The target, 6-phosphogluconolactonase from Aggregatibacter actinomycetemcomitans: MNYITFPTAQHAVEKIAQEFVIYSQLNHPAHISLSGGSTPKLLFKTLAQSPYAEQINWRNLHFWWGDDRMVSPSDPESNYGEVQKLLFDHIQIPAENIHRIRGENEPHFELKRFQAELSAVISDGVFDWIILGMGADGHTSSLFPHQTNFDDENLAVIAKHPESGQIRISKTAKLIEQAKRITYLVTGEGKAEILKEIQSTPAENLPYPAAKIYAKNGVTEWYLDKDAAKLL

The starting nanobody: QLQLVESGGGLVQPGGSLRLSCEASGFTFDNSSMYWYRQAPGKQRELVAFILRGDVTGYADSVKGRFTISRDNAKNTVYLQMNSLRPEDTAIYYCAKPAYPGGPDTNYWGKGTPVTVSS

Predicted complex (target, then binder):
């Protein structure tokens, strides 16, 4: 596992925010996939403030989601709704650059729609940067242990949360693996035990999608805070 | 200002056809993603058809094979050709475009055009 340990989660998200500035200045539009959760909340708040809000060329960035819950954007469970409140309401970005999973739609038709948009906008399926989280159970996006089809040739999949039964749409493992850059953003001491297990065990002997999904033709890196890395 | 104006609704017998139009203004129409939704009495608004950049289209299972979405960039107009209409297609039909965050809705909506399918 190739990882960098930051003093705090805030330091990790500051590094990511600086990279957003760089991606926004490329000579082509950059496609970035976002994650939900507590650490991404900190990133969105950081991006929405000076100096990043003013330095980022938002017109050159396109945002996508690794997964979302099949709920209204106004629902507290919506990954998109959270980014809207914390970031998009505070910046000027073209509506066409925001490629949300439309959680208010019927899930099977939305799966069809989201996959059509991916193909229409990113024809080669290659993201510039995918930012992933990891649950303490080793899931990433909505790809859970023991239910993930790693050979799924589709771009996205309907998933069901193994405990709550909540319906979600997720990128597939195959789509994530095509990215130029994958960053696993993993913070907090609740992740320390699973990170130790991933570091010390061959991936083929683990049930964790986060241990198995890496950029096949790119860079995979882990951004950790000290609490998450305390057993490494 | 962004405007979406639907027309072409009306009363039609089962098996009949209607063509809905949505004239758009106030944004760059070429290659914009455009949607048709409908709302039947007492039901939630549902997505019926989409047309994305590159004219990639898709349809809800309930209308696939009967409805066709298309656009005319010269007229800034999106169409919904509705064939083999059924009583369950009775609804107000809305043209939509994705809205910016911070507004009261997830889309910019037209006012809608009512379609009634009955004997």
């Amino acid at each position: 596992m190739n990882y960098i340990t930051f003093p705090t989660a805030q330091h990790a998200v500051e590094k990511i925010a600086q990279e957003f500035v760089i991606y926004s200045q490329l000579n082509h539009p950059a496609h970035i996939s976002l994650s939900g959760g507590s650490t991404p909340k900190l990133l969105f708040k950081t991006l929405a403030q000076s100096p990043y809000a003013e330095q980022i060329n938002w017109r050159n960035l396109h945002f996508w989601w690794g997964d979302d819950r099949m709920v209204s954007p106004s629902d507290p469970e919506s990954n998109y709704g959270e980014v809207q409140k914390l970031l998009f309401d505070h910046i000027q970005i073209p509506a066409e650059n925001i490629h949300r999973i439309r959680g208010e739609n019927e899930p099977h038709f939305e799966l069809k729609r989201f996959q059509a948009e991916l193909s229409a906008v990113i024809s080669d399926g290659v993201f510039d940067w995918i930012i992933l989280g990891m649950g303490a159970d080793g899931h990433t996006s909505s790809l859970f242990p023991h239910q993930t089809n790693f050979d799924d040739e589709n771009l996205a999949v309907i998933a069901k949360h193994p405990e709550s039964g909540q319906i979600r749409i997720s990128k597939t493992a195959k789509l994530i693996e095509q990215a130029k850059r994958i960053t696993y953003l993993v913070t907090g001491e609740g992740k320390a035990e699973i990170l130790k297990e991933i570091q010390s065990t061959p991936a083929e002997n683990l049930p964790y999608p986060a241990a198995k999904i890496y950029a096949k033709n790119g860079v995979t890196e882990w951004y950790l805070d000290k609490d998450a890395a305390k057993l490494l | 200002q962004l405007q979406l104006v639907e027309s072409g609704g009306g009363l039609v017998q089962p098996g009949g056809s209607l063509r809905l139009s949505c004239e758009a203004s106030g944004f760059t129409f070429d290659n914009s993603s455009m949607y048709w939704y409908r709302q039947a009495p007492g039901k939630q608004r549902e997505l019926v058809a989409f047309i994305l950049r590159g004219d990639v289209t898709g349809y809800a299972d309930s209308v696939k094979g009967r409805f066709t979405i298309s656009r005319d960039n010269a007229k800034n107009t999106v169409y919904l050709q509705m064939n083999s209409l059924r009583p369950e297609d009775t609804a107000i039909y809305y043209c939509a475009k994705p809205a910016y965050p911070g507004g009261p809705d997830t889309n910019y909506w037209g006012k809608g055009t009512p379609v009634t399918v009955s004997s």

The site has a helical face, where target Phe109, Arg113 and Ala116 meet the binder's CDR2 and nearby residues, and a patch around target Phe88 and Ile93 covered by CDR3. Target Arg102 sits on a loop within reach of both CDR1 and CDR3. Numbering is sequential along each chain, with no antibody scheme. All structures and binding effects here are computed, not measured, and may be mistaken.

Round 1 tries P98E in CDR3, where the proline rests against target Arg102. Predicted binding is unchanged, and the start remains the working design. The glutamate forms salt bridges with target Arg100 and Arg102, perhaps only enough to repay the loss of proline's rigidity.

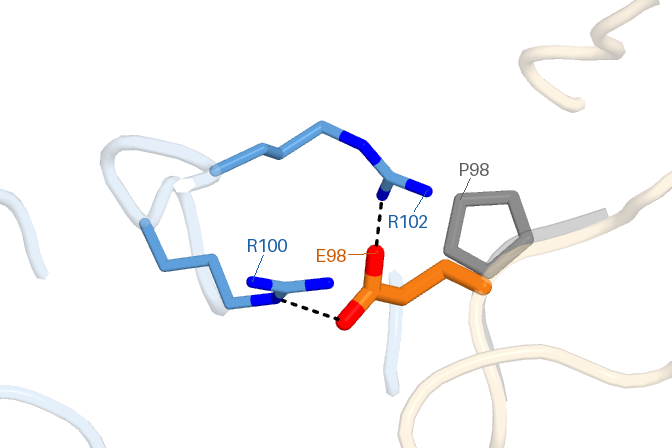
P98E beside target Arg100 and Arg102, with the old side chain gray, the new one orange and target residues blue. Here and below, any dashes link polar atoms that lie close in one sampled model; the text follows the consensus of the predictions, so the two can differ.

Round 2 makes P101Y, replacing a CDR3 proline that lies against target Gln84 and Phe88. It ranks worse. The tyrosine only grazes this patch, which suggests that a compact ring fits better.

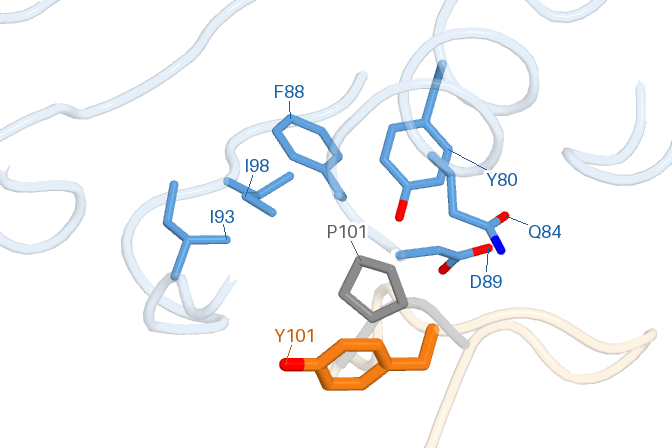
P101Y among target Tyr80, Gln84, Phe88, Asp89 and Ile93.

In round 3, Y35R replaces the CDR1 tyrosine that leans on target Arg102 and Arg113. Predicted binding is sharply reduced, and the nanobody has no reliable placement. An aromatic ring can lie comfortably against arginines, whereas another positive charge probably repels them.

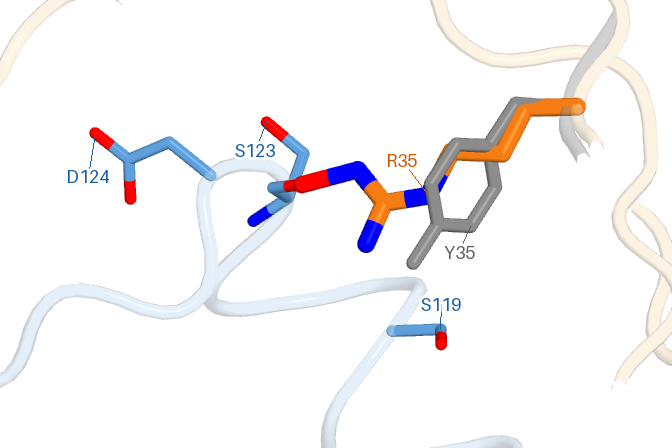
Y35R near target Ser119, Ser123 and Asp124, with the old binder overlaid on the new pose.

Round 4 pairs Y35K, at that same position, with Y59M, whose CDR2 tyrosine brushes target Phe109 and Lys112. The pair ranks far worse, with an uncertain pose. Charge repulsion would fit both swaps at binder position 35, though the methionine may contribute.

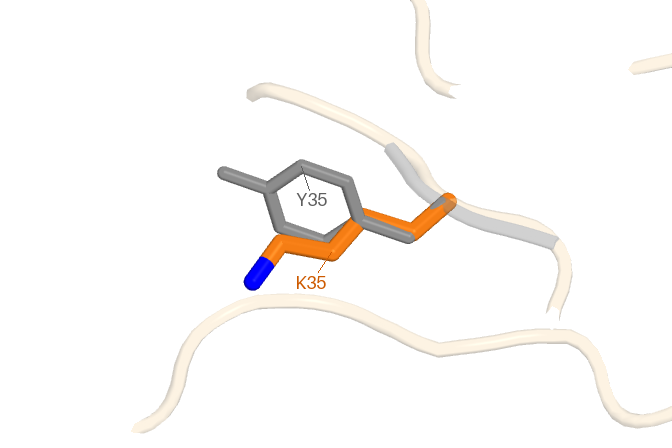
Y35K with the old binder overlaid on the new pose and no target residue close enough to draw.

Round 5 combines L52K in CDR2 with T106Y in CDR3. The leucine sits against target Ala116 and Glu117, the threonine against target Pro73. This is expected to hurt badly. No dependable complex emerges, so neither swap can be singled out.

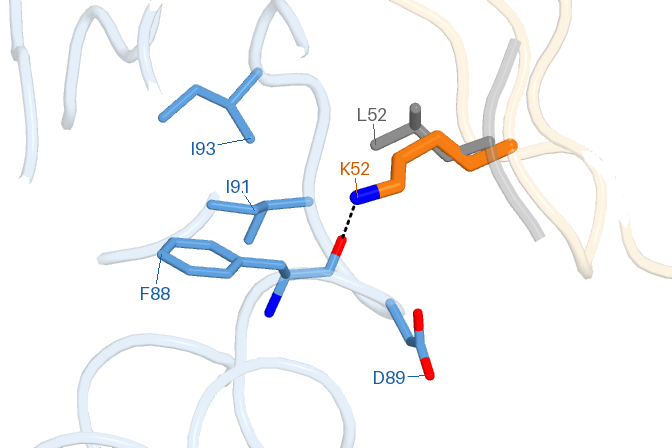
L52K near target Phe88, Asp89, Ile91 and Ile93, with the old binder overlaid.

Round 6 brings G58Y and Y100I. The CDR2 glycine skims target Phe109, while the CDR3 tyrosine covers target Ile93, Pro94 and Ala95 and hydrogen-bonds to the Ile93 backbone. The modelled interface deteriorates severely, leaving no trustworthy contacts to explain why.

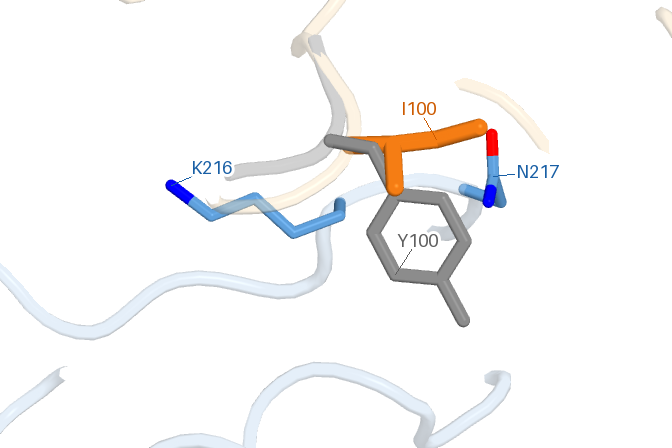
Y100I near target Lys216 and Asn217, with the old binder overlaid.

Round 7 puts L52W and V56Y into CDR2, replacing the leucine on target Ala116 and Glu117 and a valine just reaching target Ala116 and Ala120. The variant ranks far worse and its docking is unresolved. Two large rings may be too much against this helix.

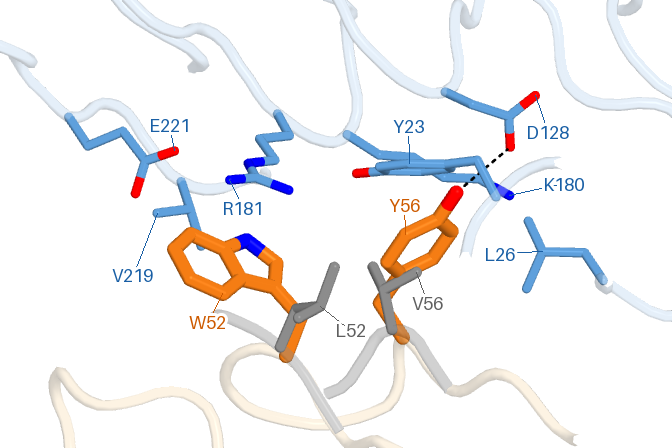
L52W and V56Y near target Tyr23, Leu26, Lys180 and Arg181, with the old binder overlaid.

Round 8 also alters CDR2, with F50D and R53F. The phenylalanine contacts target Phe109, Arg113 and Ala116, and the arginine lies along target Val121. Predicted binding is greatly reduced, with no convincing pose. Burying a carboxylate in place of an aromatic ring is a plausible cost, but it is not tested alone.

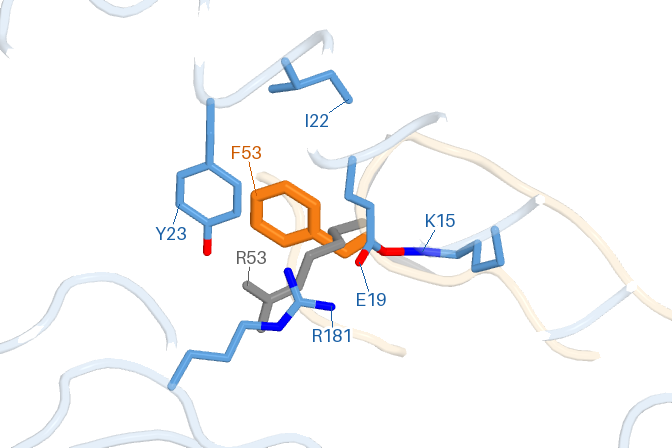
R53F near target Glu19, Ile22 and Tyr23, with the old binder overlaid.

Round 9 joins R53T to P98E, changing the residues on target Val121 and Arg102 respectively. It ranks worse. The glutamate again bridges target Arg100 and Arg102, while the threonine touches target Ala120. Since P98E alone is neutral, R53T is the likelier cause.

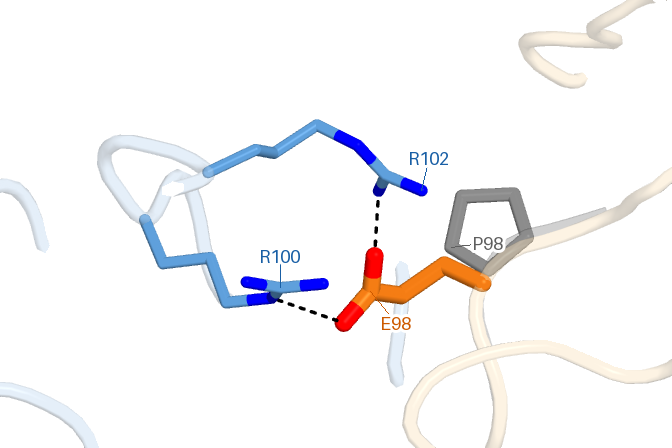
P98E with target Arg100 and Arg102.

Round 10 tests N107D, at a CDR3 asparagine hydrogen-bonded to target Arg102. Predicted binding is slightly improved, and this becomes the working design. The aspartate makes salt bridges with target Arg100 and Arg102, probably helping because it adds complementary charge with almost no change of shape. Binder Gly102 also gains a backbone hydrogen bond to target Tyr80.

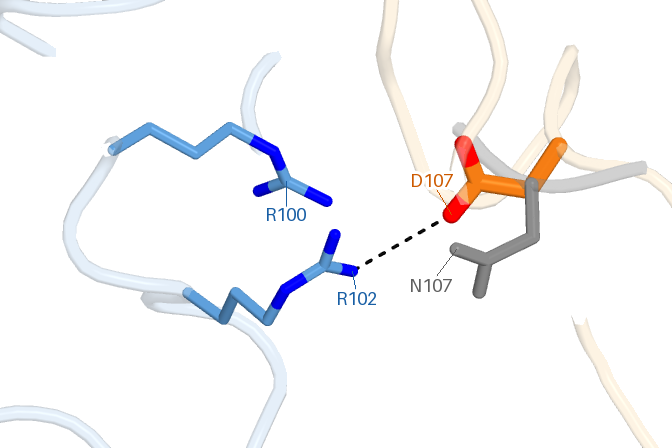
N107D with target Arg100 and Arg102.

Round 11 couples L52K with P104Y, replacing the leucine on target Ala116 and Glu117 and a CDR3 proline on target Pro73 and Glu104. It ranks far worse, without a credible pose. Both variants carrying L52K fare alike, hinting that the position needs a nonpolar side chain.

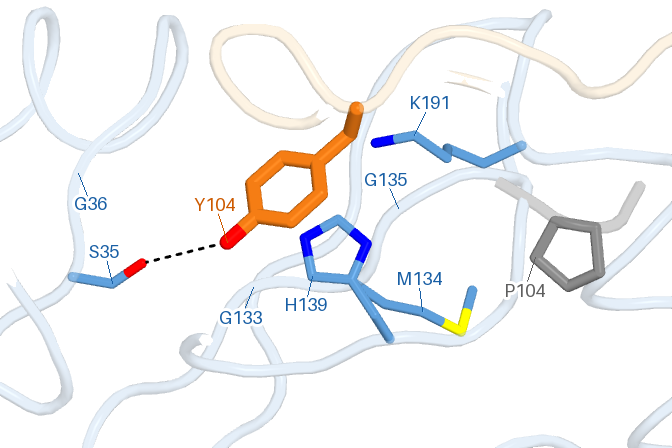
P104Y near target Met134, His139 and Lys191, with the old binder overlaid.

In round 12, V56W and G58M replace CDR2 residues in light contact with the helix, the valine at target Ala116 and Ala120 and the glycine at target Phe109. The swaps are expected to hurt considerably. The placement is unreliable, so crowding is only a guess.

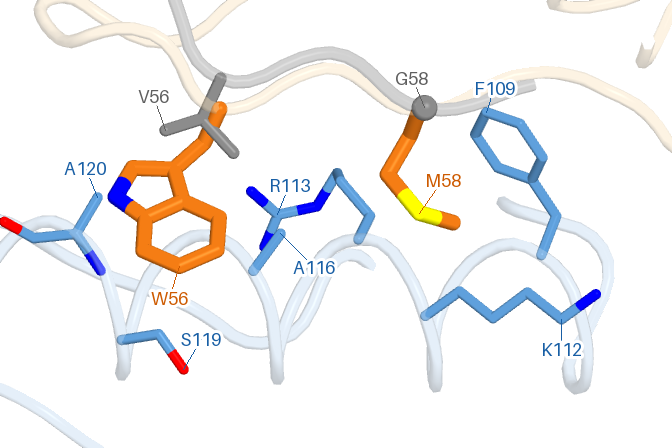
V56W and G58M with target Phe109, Lys112, Ala116 and Ala120.

Round 13 tries L52F alone, at the leucine over target Ala116 and Glu117. Predicted binding is reduced. The ring keeps those partners and adds target Arg113, but binder Tyr37 loses its hydrogen bond to target Asn105 and binder Tyr100 loses hold of target Phe88. The extra bulk may shift how the whole nanobody sits.

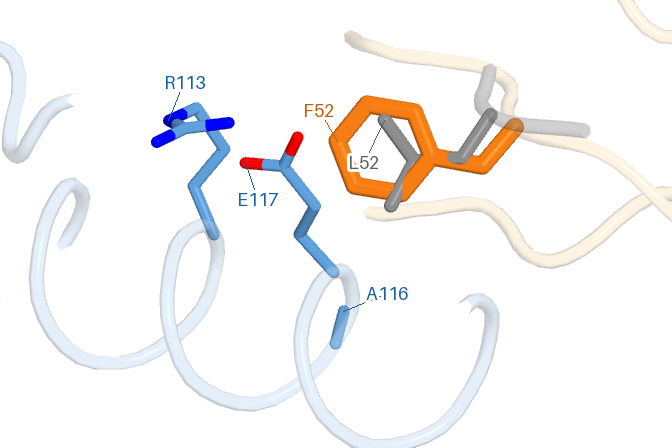
L52F with target Arg113, Ala116 and Glu117.

Round 14 makes Y59P and P98Y, where the tyrosine grazes target Phe109 and Lys112 and the proline now only brushes target Arg102. The modelled interface deteriorates greatly. The new Tyr98 lies against target Arg102, while binder Tyr35 loses its packing on that residue and target Arg113. The new ring may displace Tyr35, or the proline may distort the CDR2 strand.

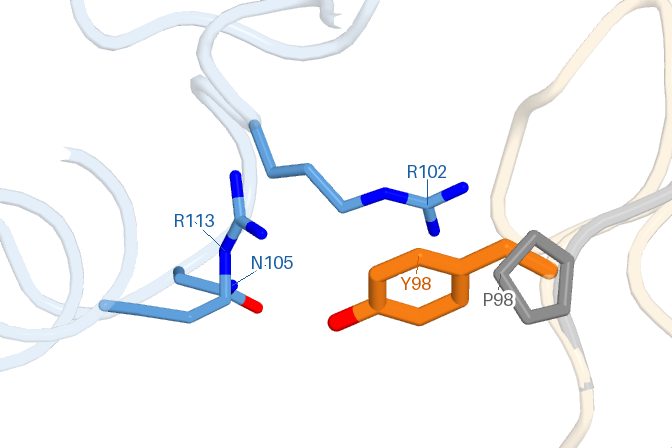
P98Y with target Arg102, Asn105 and Arg113.

Round 15 introduces S32K in CDR1 and T106P in CDR3, where neither old residue has a lasting target contact in the working design. The pair ranks far better, and both are carried forward. The lysine rests against target Glu96, the new proline nestles against target Pro73, Tyr80 and Arg100, and binder Pro101 gains packing on target Phe88 and Ile98. A stiffer CDR3 and a positive charge near the glutamate could both help, but their shares are unknown.

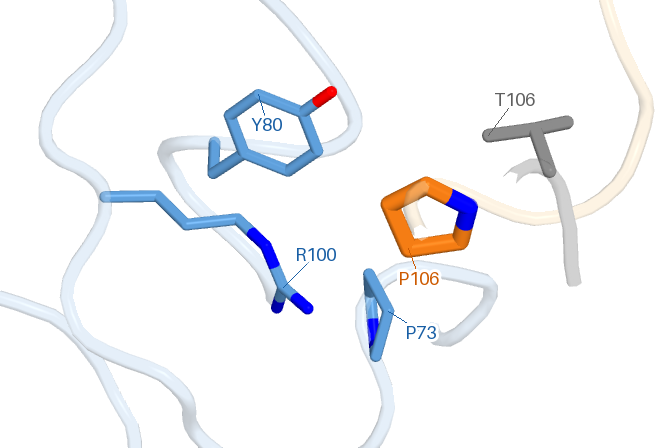
T106P with target Pro73, Tyr80 and Arg100, with the old binder overlaid.

Round 16 tries K32R and V56K, changing the lysine on target Glu96 and the valine near target Ala116 and Ala120. Predicted binding is much reduced, and the pose is doubtful. Every larger replacement for binder Val56 fares poorly, suggesting limited room, although each comes with a second swap.

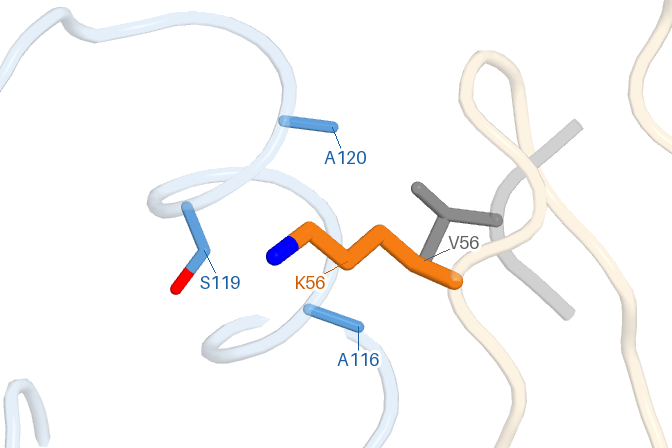
V56K with target Ala116, Ser119 and Ala120.

Round 17 combines G54K and Y100P. The CDR2 glycine has no stable partner, and the CDR3 tyrosine by now only skims target Ile93 and Ala95. The modelled interface improves slightly, so both join the working design. The lysine hydrogen-bonds to the backbone of target Ala120, which binder Arg53 now touches too, and the proline sits on target Ala95. Either the added anchor or a more rigid loop could account for the gain.

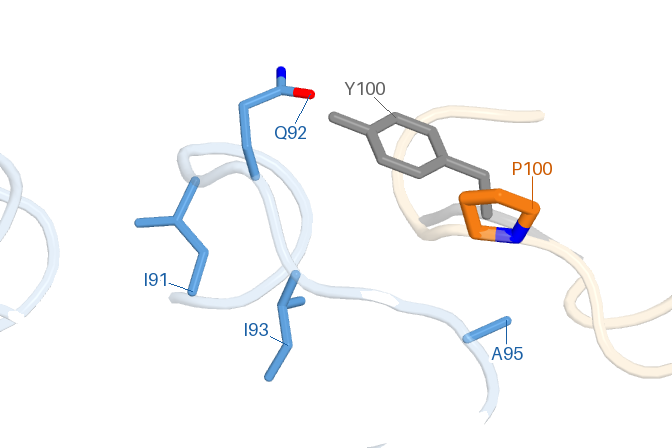
Y100P with target Ile91, Gln92, Ile93 and Ala95.

Round 18 places G58D at the glycine beside target Phe109. Predicted binding is unchanged, and the swap is left out. The aspartate forms a salt bridge with target Lys112 and binder Lys32 forms one with target Glu96, while binder Pro100 slips off target Ala95. The cost of stripping water from the charges may cancel their attraction.

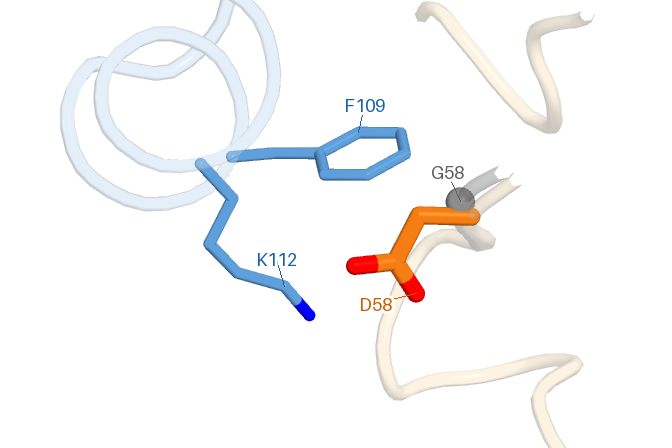
G58D with target Phe109 and Lys112.

Round 19 makes K54Y and P106F, replacing the lysine bonded to target Ala120 and the proline on target Pro73 and Arg100. It ranks about level, so the working design stands. The tyrosine lies on target Ala120 and the phenylalanine spreads across target Pro73, Ser74, Tyr80 and Gln84. Binder Arg53 loses target Ala120 and Val121, possibly offsetting the added packing.

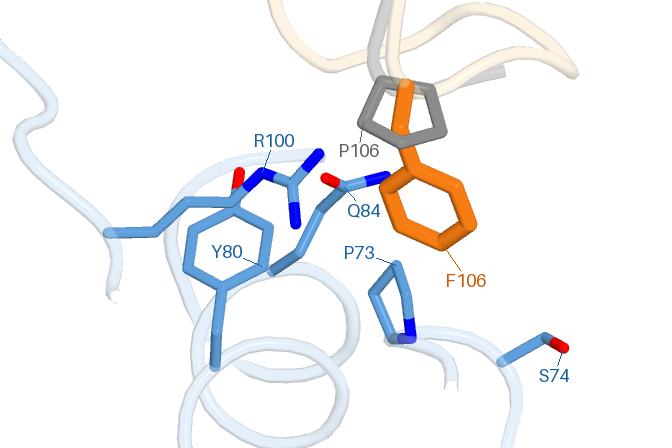
P106F with target Pro73, Ser74, Tyr80, Gln84 and Arg100.

The best design overall comes from round 17. It carries S32K, G54K, Y100P, T106P and N107D, ranks far better than the start, and has a confidently predicted interface.

Its sequence: QLQLVESGGGLVQPGGSLRLSCEASGFTFDNKSMYWYRQAPGKQRELVAFILRKDVTGYADSVKGRFTISRDNAKNTVYLQMNSLRPEDTAIYYCAKPAPPGGPDPDYWGKGTPVTVSS

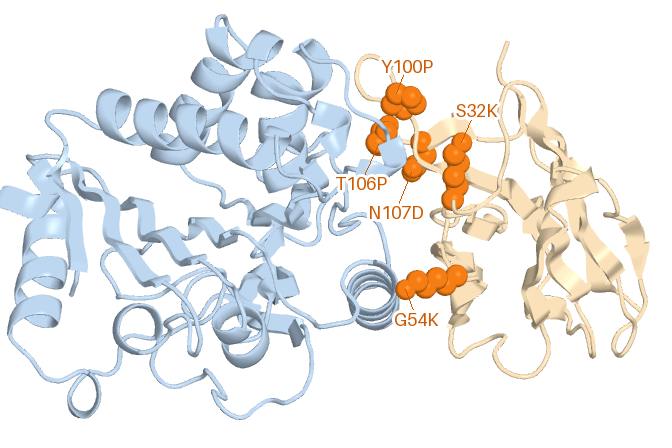
The final complex, with the target pale blue, the binder pale orange and side chains that differ from the start as orange spheres.

Along the target's helical face, the predictions favor a close-fitting aromatic and nonpolar core: binder Tyr35 against target Arg102 and Arg113, binder Phe50 and Leu47 on target Phe109, and a leucine at binder position 52 over target Ala116. Binder Tyr37 and Asp61 add polar contacts, while the long side chains of binder Arg53 and Lys54 reach target Ala120. In CDR3, they favor an aspartate at 107 facing target Arg100 and Arg102, and a proline at 101. Prolines at binder positions 106 and 100 are favored together with lysines at 32 and 54 respectively, though aromatics at 54 and 106 do about as well as a pair.

The predictions argue against positive charge at binder position 35 and aromatic bulk at 52 or 101. On the weaker evidence of paired swaps, they also disfavor charge at 50 or 52, threonine at 53, and large residues at 56 or 58. Extra salt bridges from binder positions 58 or 98 are tolerated, but are not expected to strengthen binding by themselves.